Interviewer: What is the target, and where is the site?

Designer: It is a YugN-like family protein from Allobacillus, and the site spans strands, helices and the C-terminal tail. Every structure and every shift in binding here is computed, with nothing measured.

Interviewer: The target sequence is: MKIENKNFDGTVIHQEPLTHIMEKNGFVLGSQWDYERMTFDYKMNSTLKNVTYYLRVAGEAIEGDVDFKSAVIRLKEPYLGTHYYPHGVEYGEDEEYPQQILDKVDRVVKKLGEDLQKYKENNQ

The starting binder, a nanobody, is: QVQLVESGGGLVQAGGSLRLSCTASGRSISRAEVAWFRQAPGKEREFLATVSPNWIYTYYMDSVKGRFTISRDKGKNTVYLQMDSLKPEDTAVYYCTALYNGGGPKIYWGQGTQVTVSS

A model of the two together, with the target as the first chain:
Amino acid sequence: MKIENKNFDGTVIHQEPLTHIMEKNGFVLGSQWDYERMTFDYKMNSTLKNVTYYLRVAGEAIEGDVDFKSAVIRLKEPYLGTHYYPHGVEYGEDEEYPQQILDKVDRVVKKLGEDLQKYKENNQ
Amino acid sequence: QVQLVESGGGLVQAGGSLRLSCTASGRSISRAEVAWFRQAPGKEREFLATVSPNWIYTYYMDSVKGRFTISRDKGKNTVYLQMDSLKPEDTAVYYCTALYNGGGPKIYWGQGTQVTVSS
Repeated sequence: MKIENKNFDGTVIHQEPLTHIMEKNGFVLGSQWDYERMTFDYKMNSTLKNVTYYLRVAGEAIEGDVDFKSAVIRLKEPYLGTHYYPHGVEYGEDEEYPQQILDKVDRVVKKLGEDLQKYKENNQ
Repeated sequence: QVQLVESGGGLVQAGGSLRLSCTASGRSISRAEVAWFRQAPGKEREFLATVSPNWIYTYYMDSVKGRFTISRDKGKNTVYLQMDSLKPEDTAVYYCTALYNGGGPKIYWGQGTQVTVSS
């Protein structure tokens, strides 16, 4: 499920301030990375034992190298997915989410979007 | 077009100080995220520090934190890198960058200035 917010898709930022902003907002750098991509995950618990929800923010390096912490990252739209133990994360338009999760996602994305805007804003 | 010109490099003894300048023409530097990089011979380009366009947020790599300081002069469209307690391993070509978000993402690089720290 893609989450629309104007402060994400196409925003460019250096890797280090991006990482700081994401971690301040409760995101963790995902275990799968390479020199061209970064993925940050916000984990949300479920009342169901084998179900975990993830809000993901991905970005691609448009310059530099993620391994050397020199990258300029272009962000993509956040997306919400479900991890079904042991089957993995489901990402699809027909996934259903509890309203409590959708409300949490809205709050988290709004706050993170505001922090990204504050970082990049130029008060004219 | 935006042009960036670094200056203030040179030869300095270990423990000494230098102030690098990054002067922009064509566009205001205060609309960009400004970063400093360096590259030693045979090594990958290394990110050092950056400052947000509104100058509220600054970030330094651990290798330079406490020794290097970013500042600016808005009237001169110039960003500075004050480098204190210099070490031989700081020897490199130093670059500034300006990263703009408006009108699509654009990044500009200066030509670089040499810093040499003798022991």

Numbering runs sequentially along each chain. The first trial changes the binder's alanine 35 to glutamate and isoleucine 107 to tryptophan. Is the effect on affinity positive, negative or null?

Designer: Strongly negative, as predicted. Ala35 rests against target His14, and Ile107 in CDR3 against target Glu63. The variant has no reliable pose, so crowding by the larger side chains is only a guess. The start remains the template, our best design so far.

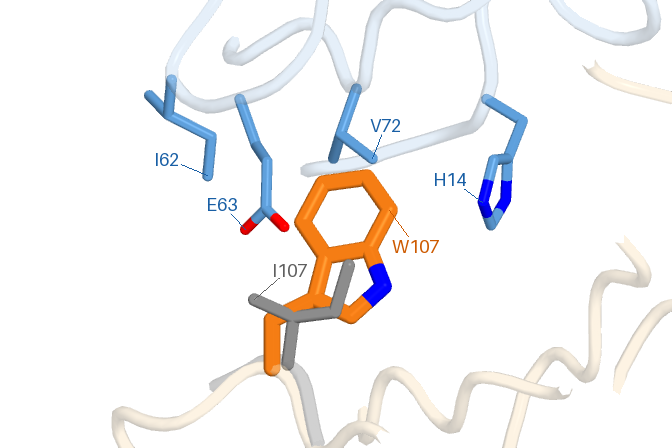
Isoleucine 107 to tryptophan, overlaid on the earlier pose, with the old side chain gray, the new one orange, and target His14, Glu63 and Val72 blue. Here and below, any dashes link polar atoms that lie close in one sampled model; the discussion ignores those that don't recur across predictions.

Interviewer: Should tyrosine 57 to histidine with leucine 99 to arginine be avoided?

Designer: Yes, predicted binding drops sharply. Tyr57 in CDR2 leans on target Tyr119, while Leu99 in CDR3 covers target Val12, Ile13 and Val72. No convincing pose emerges, but a charge probably suits that hydrophobic patch poorly.

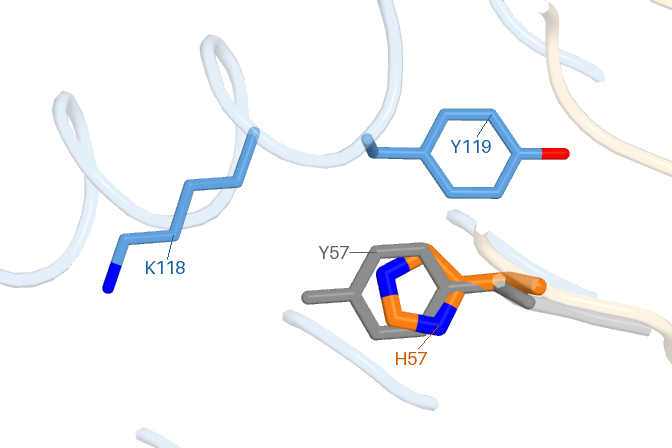
Tyrosine 57 to histidine, overlaid on the earlier pose beside target Lys118 and Tyr119.

Interviewer: Which direction does binding move with asparagine 101 to glutamine and isoleucine 107 to tyrosine?

Designer: Upward in the prediction, and this becomes the template. In CDR3, Gln101 keeps the hydrogen bond to the backbone of target Val12 and also reaches target Lys120. Tyr107 contacts target Val72 as well as Glu63. The added reach may outweigh the packing lost by binder Pro105 and Trp109.

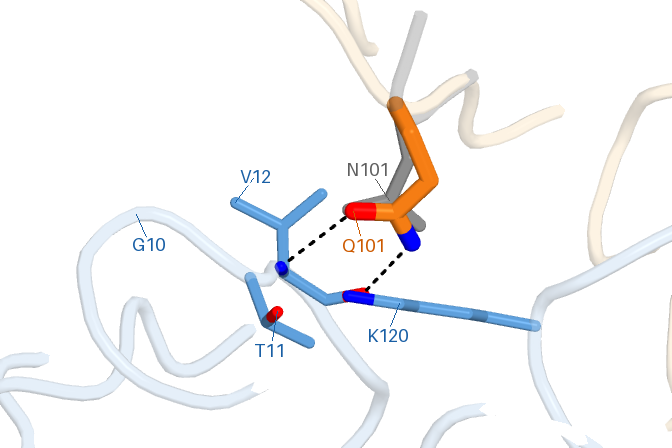
Asparagine 101 to glutamine, with target Val12 and Lys120.

Interviewer: With proline 53 to asparagine and glutamine 101 to valine, is binding tightened or loosened?

Designer: Much loosened, by the look of the prediction. Pro53 in CDR2 lies against target Lys120 and Asn122. The variant cannot be placed reliably, though valine's side chain could not make glutamine's hydrogen bond, and losing proline may relax the loop.

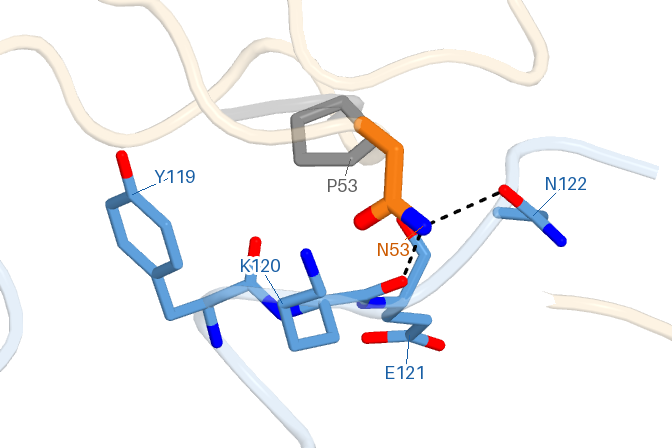
Proline 53 to asparagine, with target Lys120 and Asn122.

Interviewer: What is the effect on affinity of serine 52 to aspartate and glutamine 101 to tyrosine?

Designer: The computed effect is very negative. Ser52 in CDR2 touches target Tyr119, where a charge may be unwelcome, and a ring at binder position 101 may not fit by target Val12. Without a trustworthy pose, both ideas are tentative.

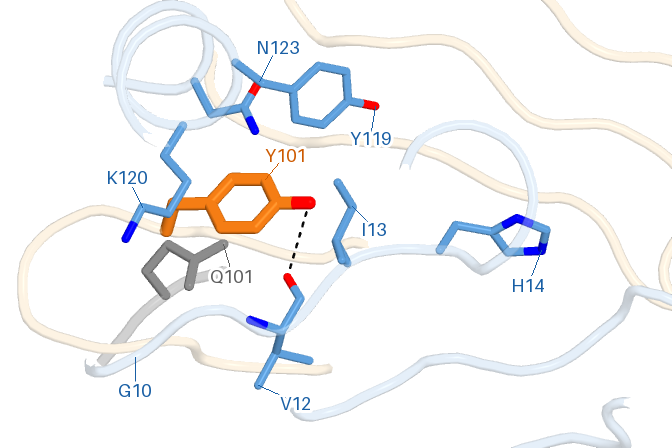
Glutamine 101 to tyrosine, with target Val12, Tyr119 and Lys120.

Interviewer: Is tyrosine 57 to glutamine with glutamine 101 to threonine a pair to avoid?

Designer: Yes, expected binding falls steeply, and no clear pose remains. The binder gives up an aromatic ring against target Tyr119, and threonine may be too short to reach the backbone of target Val12.

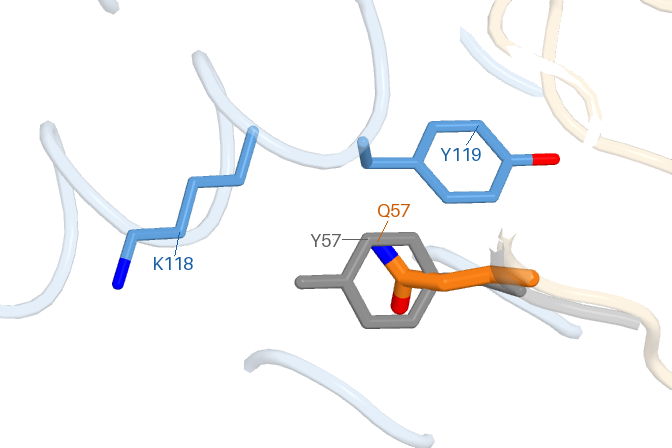
Tyrosine 57 to glutamine, with target Lys118 and Tyr119.

Interviewer: Which way does binding go with serine 52 to asparagine and tyrosine 107 to serine?

Designer: Upward, as modelled, and both replacements join the template. Asn52 still touches target Tyr119 and adds a hydrogen bond to its backbone. Ser107 trades tyrosine's packing for a hydrogen bond to target Glu63, a natural partner for a hydroxyl. Binder Asn54 loses its bond to the backbone of target Lys118 but gains contact with Glu121. Either replacement could account for the gain.

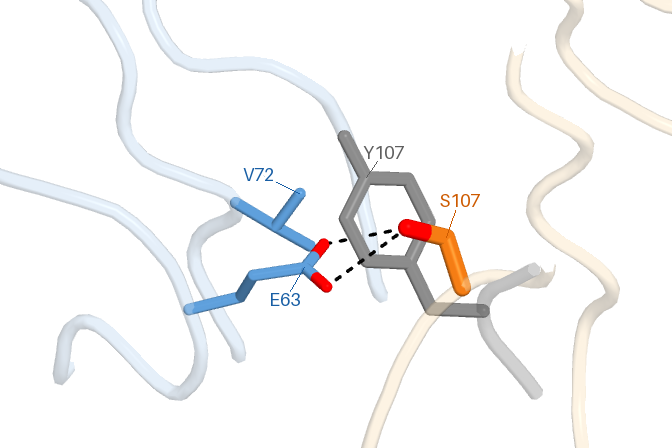
Tyrosine 107 to serine, with target Glu63 and Val72.

Interviewer: Do proline 53 to alanine and serine 107 to alanine tighten or loosen binding?

Designer: They loosen it, judging by the prediction. Ala53 retains contact with target Asn122 but loses Lys120. Ala107 bonds to target Glu63 through its backbone, having no hydroxyl. The missing ring, the missing hydroxyl or both may matter.

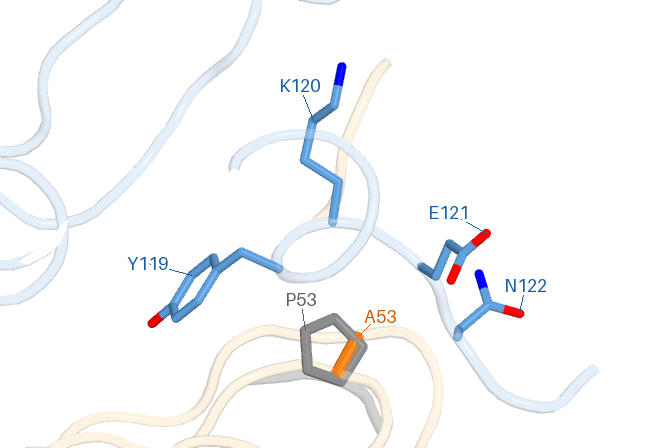
Proline 53 to alanine, with target Lys120 and Asn122.

Interviewer: Is the effect of asparagine 52 to alanine and serine 107 to arginine positive, negative or null?

Designer: Heavily negative for predicted affinity. Arg107 gains a salt bridge to target Glu63 and a hydrogen bond to the backbone of target Ser70. But Ala52 loses the bond to target Tyr119, and binder Pro53 and Asn54 lose packing against the tail. The CDR2 losses may outweigh those gains.

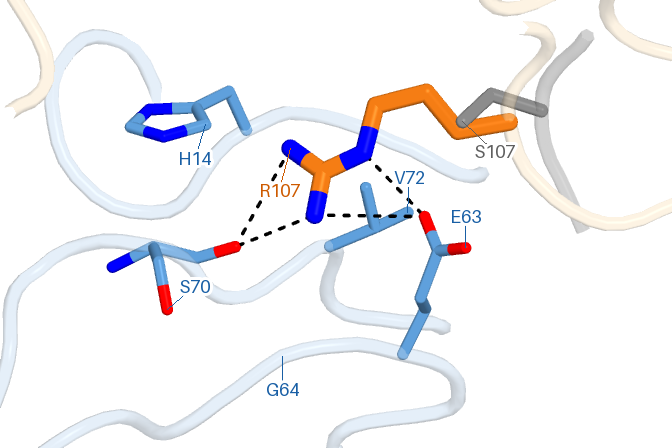
Serine 107 to arginine, with target Glu63, Ser70 and Val72.

Interviewer: Should serine 30 to phenylalanine, asparagine 54 to glycine and tyrosine 57 to isoleucine be avoided?

Designer: Not necessarily; together they are predicted to be about neutral, and the template stays. Position 30 in CDR1 only grazes the target's tail either way. Gly54 loses packing but keeps the backbone hydrogen bond with target Glu121. Ile57 still meets target Tyr119, suggesting that another hydrophobic side chain can serve there.

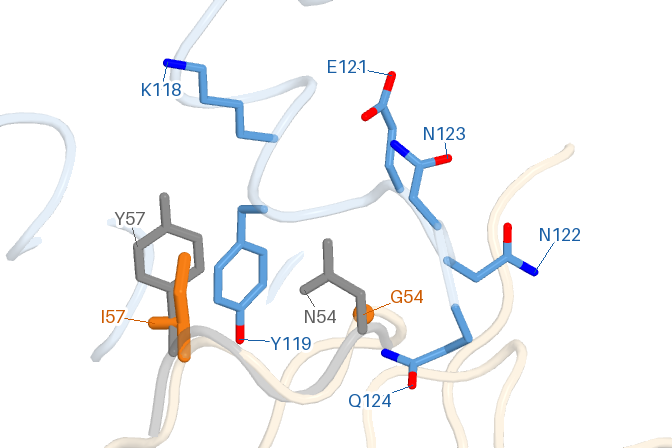
Asparagine 54 to glycine and tyrosine 57 to isoleucine, with target Tyr119, Glu121 and Asn122.

Interviewer: Where does binding move with asparagine 52 to alanine and tyrosine 100 to phenylalanine?

Designer: Far downward, as computed. Either ring at position 100 in CDR3 merely brushes target Val12. Ala52 again loses the bond to target Tyr119, and new hydrogen bonds from binder Glu33 and Asn54 do not appear to compensate. Both trials with Ala52 point to asparagine's importance, though neither isolates it.

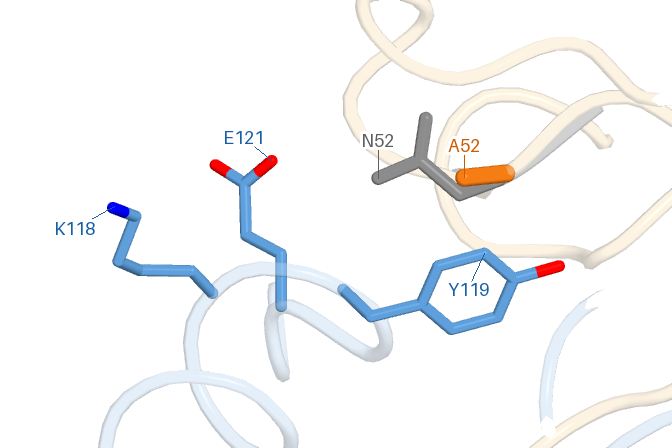
Asparagine 52 to alanine, with target Lys118, Tyr119 and Glu121.

Interviewer: With tyrosine 59 to threonine and serine 107 to arginine, is binding tighter or looser?

Designer: Far looser, the prediction suggests. Tyr59 in CDR2 spans target Pro17, His20 and Tyr119, a surface threonine is probably too small to cover. There is no dependable pose, and arginine may share the blame.

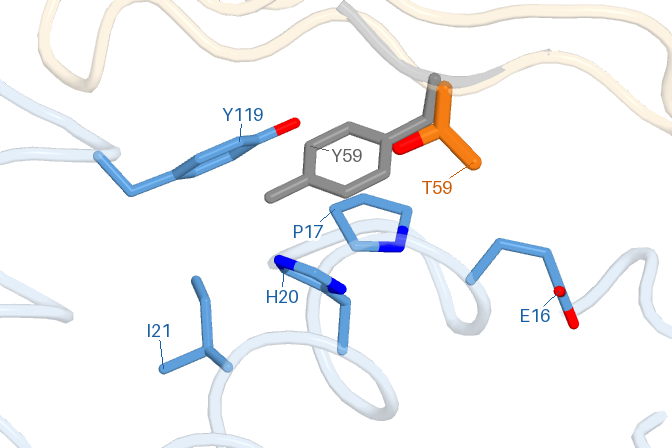
Tyrosine 59 to threonine, overlaid on the earlier pose beside target Pro17, His20 and Tyr119.

Interviewer: What effect do asparagine 54 to glycine, proline 105 to threonine and lysine 106 to glutamine have on affinity?

Designer: A positive one in the prediction, so all three enter the template. In CDR3, Lys106 only skimmed target Ile62 and Glu63, whereas Gln106 settles against target Val12. Pro105 hardly reached the target, and Thr105 has no stable contact. Gly54 loses its bond with target Glu121, while Asn52 gains one to the backbone of target Lys118. Added flexibility may let both loops sit better.

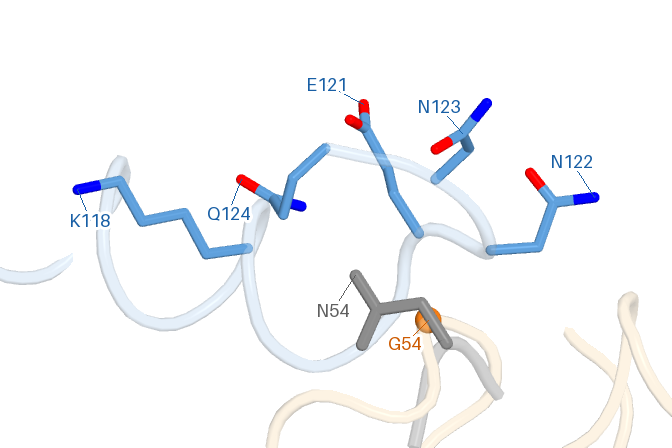
Asparagine 54 to glycine, with target Lys118, Glu121 and Asn122.

Interviewer: Should threonine 50 to arginine with tyrosine 100 to lysine be avoided?

Designer: Yes, modelled binding drops a long way. Thr50 in CDR2 sits against target Pro17, perhaps leaving no room for arginine. Tyr100's faint contact explains little, and the variant's pose is uncertain.

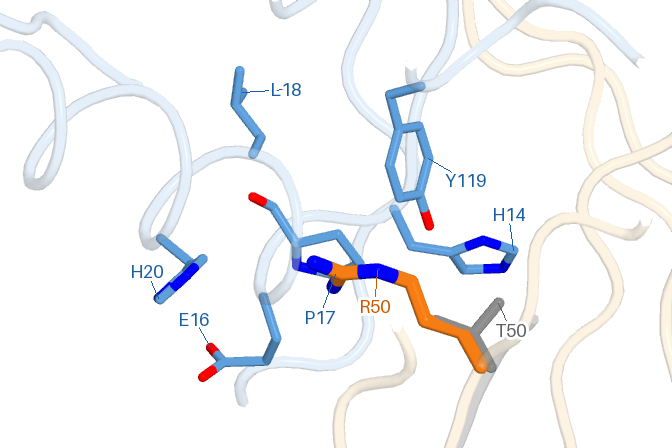
Threonine 50 to arginine, overlaid on the earlier pose beside target His14, Glu16 and Pro17.

Interviewer: Which direction does binding take with tyrosine 57 to asparagine, glutamine 101 to threonine and glutamine 106 to glutamate?

Designer: Steeply downward, as predicted, with no credible pose. The replacements remove a ring from target Lys118 and Tyr119, shorten the side chain bonded to target Val12, and put a charge beside that same valine. Any of these could contribute.

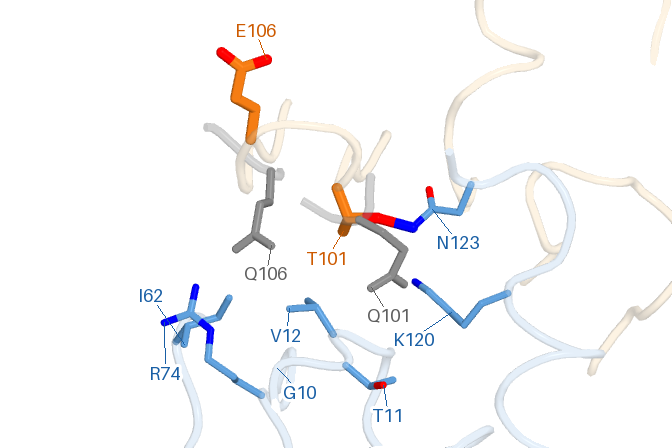
Glutamine 101 to threonine and glutamine 106 to glutamate, with target Val12, Arg74 and Lys120.

Interviewer: Which design is best overall?

Designer: The one from trial thirteen, carrying Asn52, Gly54, Gln101, Thr105, Gln106 and Ser107. It is predicted to bind far better than the start, with a confidently modelled interface. Its sequence is: QVQLVESGGGLVQAGGSLRLSCTASGRSISRAEVAWFRQAPGKEREFLATVNPGWIYTYYMDSVKGRFTISRDKGKNTVYLQMDSLKPEDTAVYYCTALYQGGGTQSYWGQGTQVTVSS

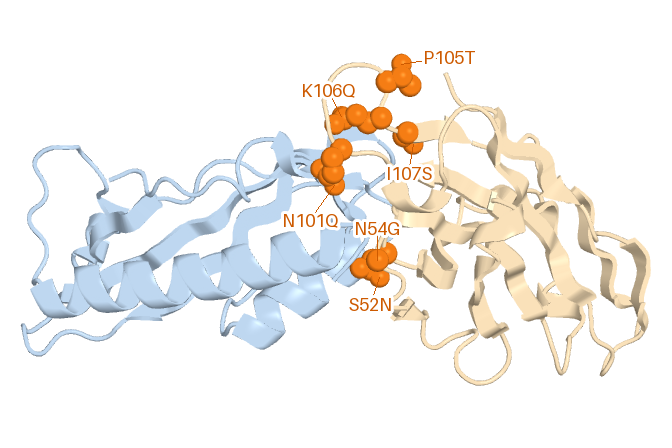
The whole final complex, with the target pale blue, the binder pale orange, and side chains that differ from the start as orange spheres.

Interviewer: What does this target want from a binder?

Designer: The predictions favor neutral polar side chains that make hydrogen bonds: Asn52 to the target backbone at Lys118 and Tyr119, Gln101 to the backbone of target Val12, and Ser107 to target Glu63. They also favor close packing, with Leu99 on the target's hydrophobic strand patch, Tyr59 over its Pro17 and His20, Pro53 against its tail, and tyrosine or perhaps isoleucine at 57 beside its Tyr119. Binder Glu33, Phe37 and Phe47 surround target His14, though no trial tests them.

They disfavor combinations that put larger, charged residues at binder positions 35, 50 or 99, smaller polar ones at 57 or 59, alanine or aspartate at 52, or valine, threonine or tyrosine at 101. Since every replacement comes with others, each preference is an inference.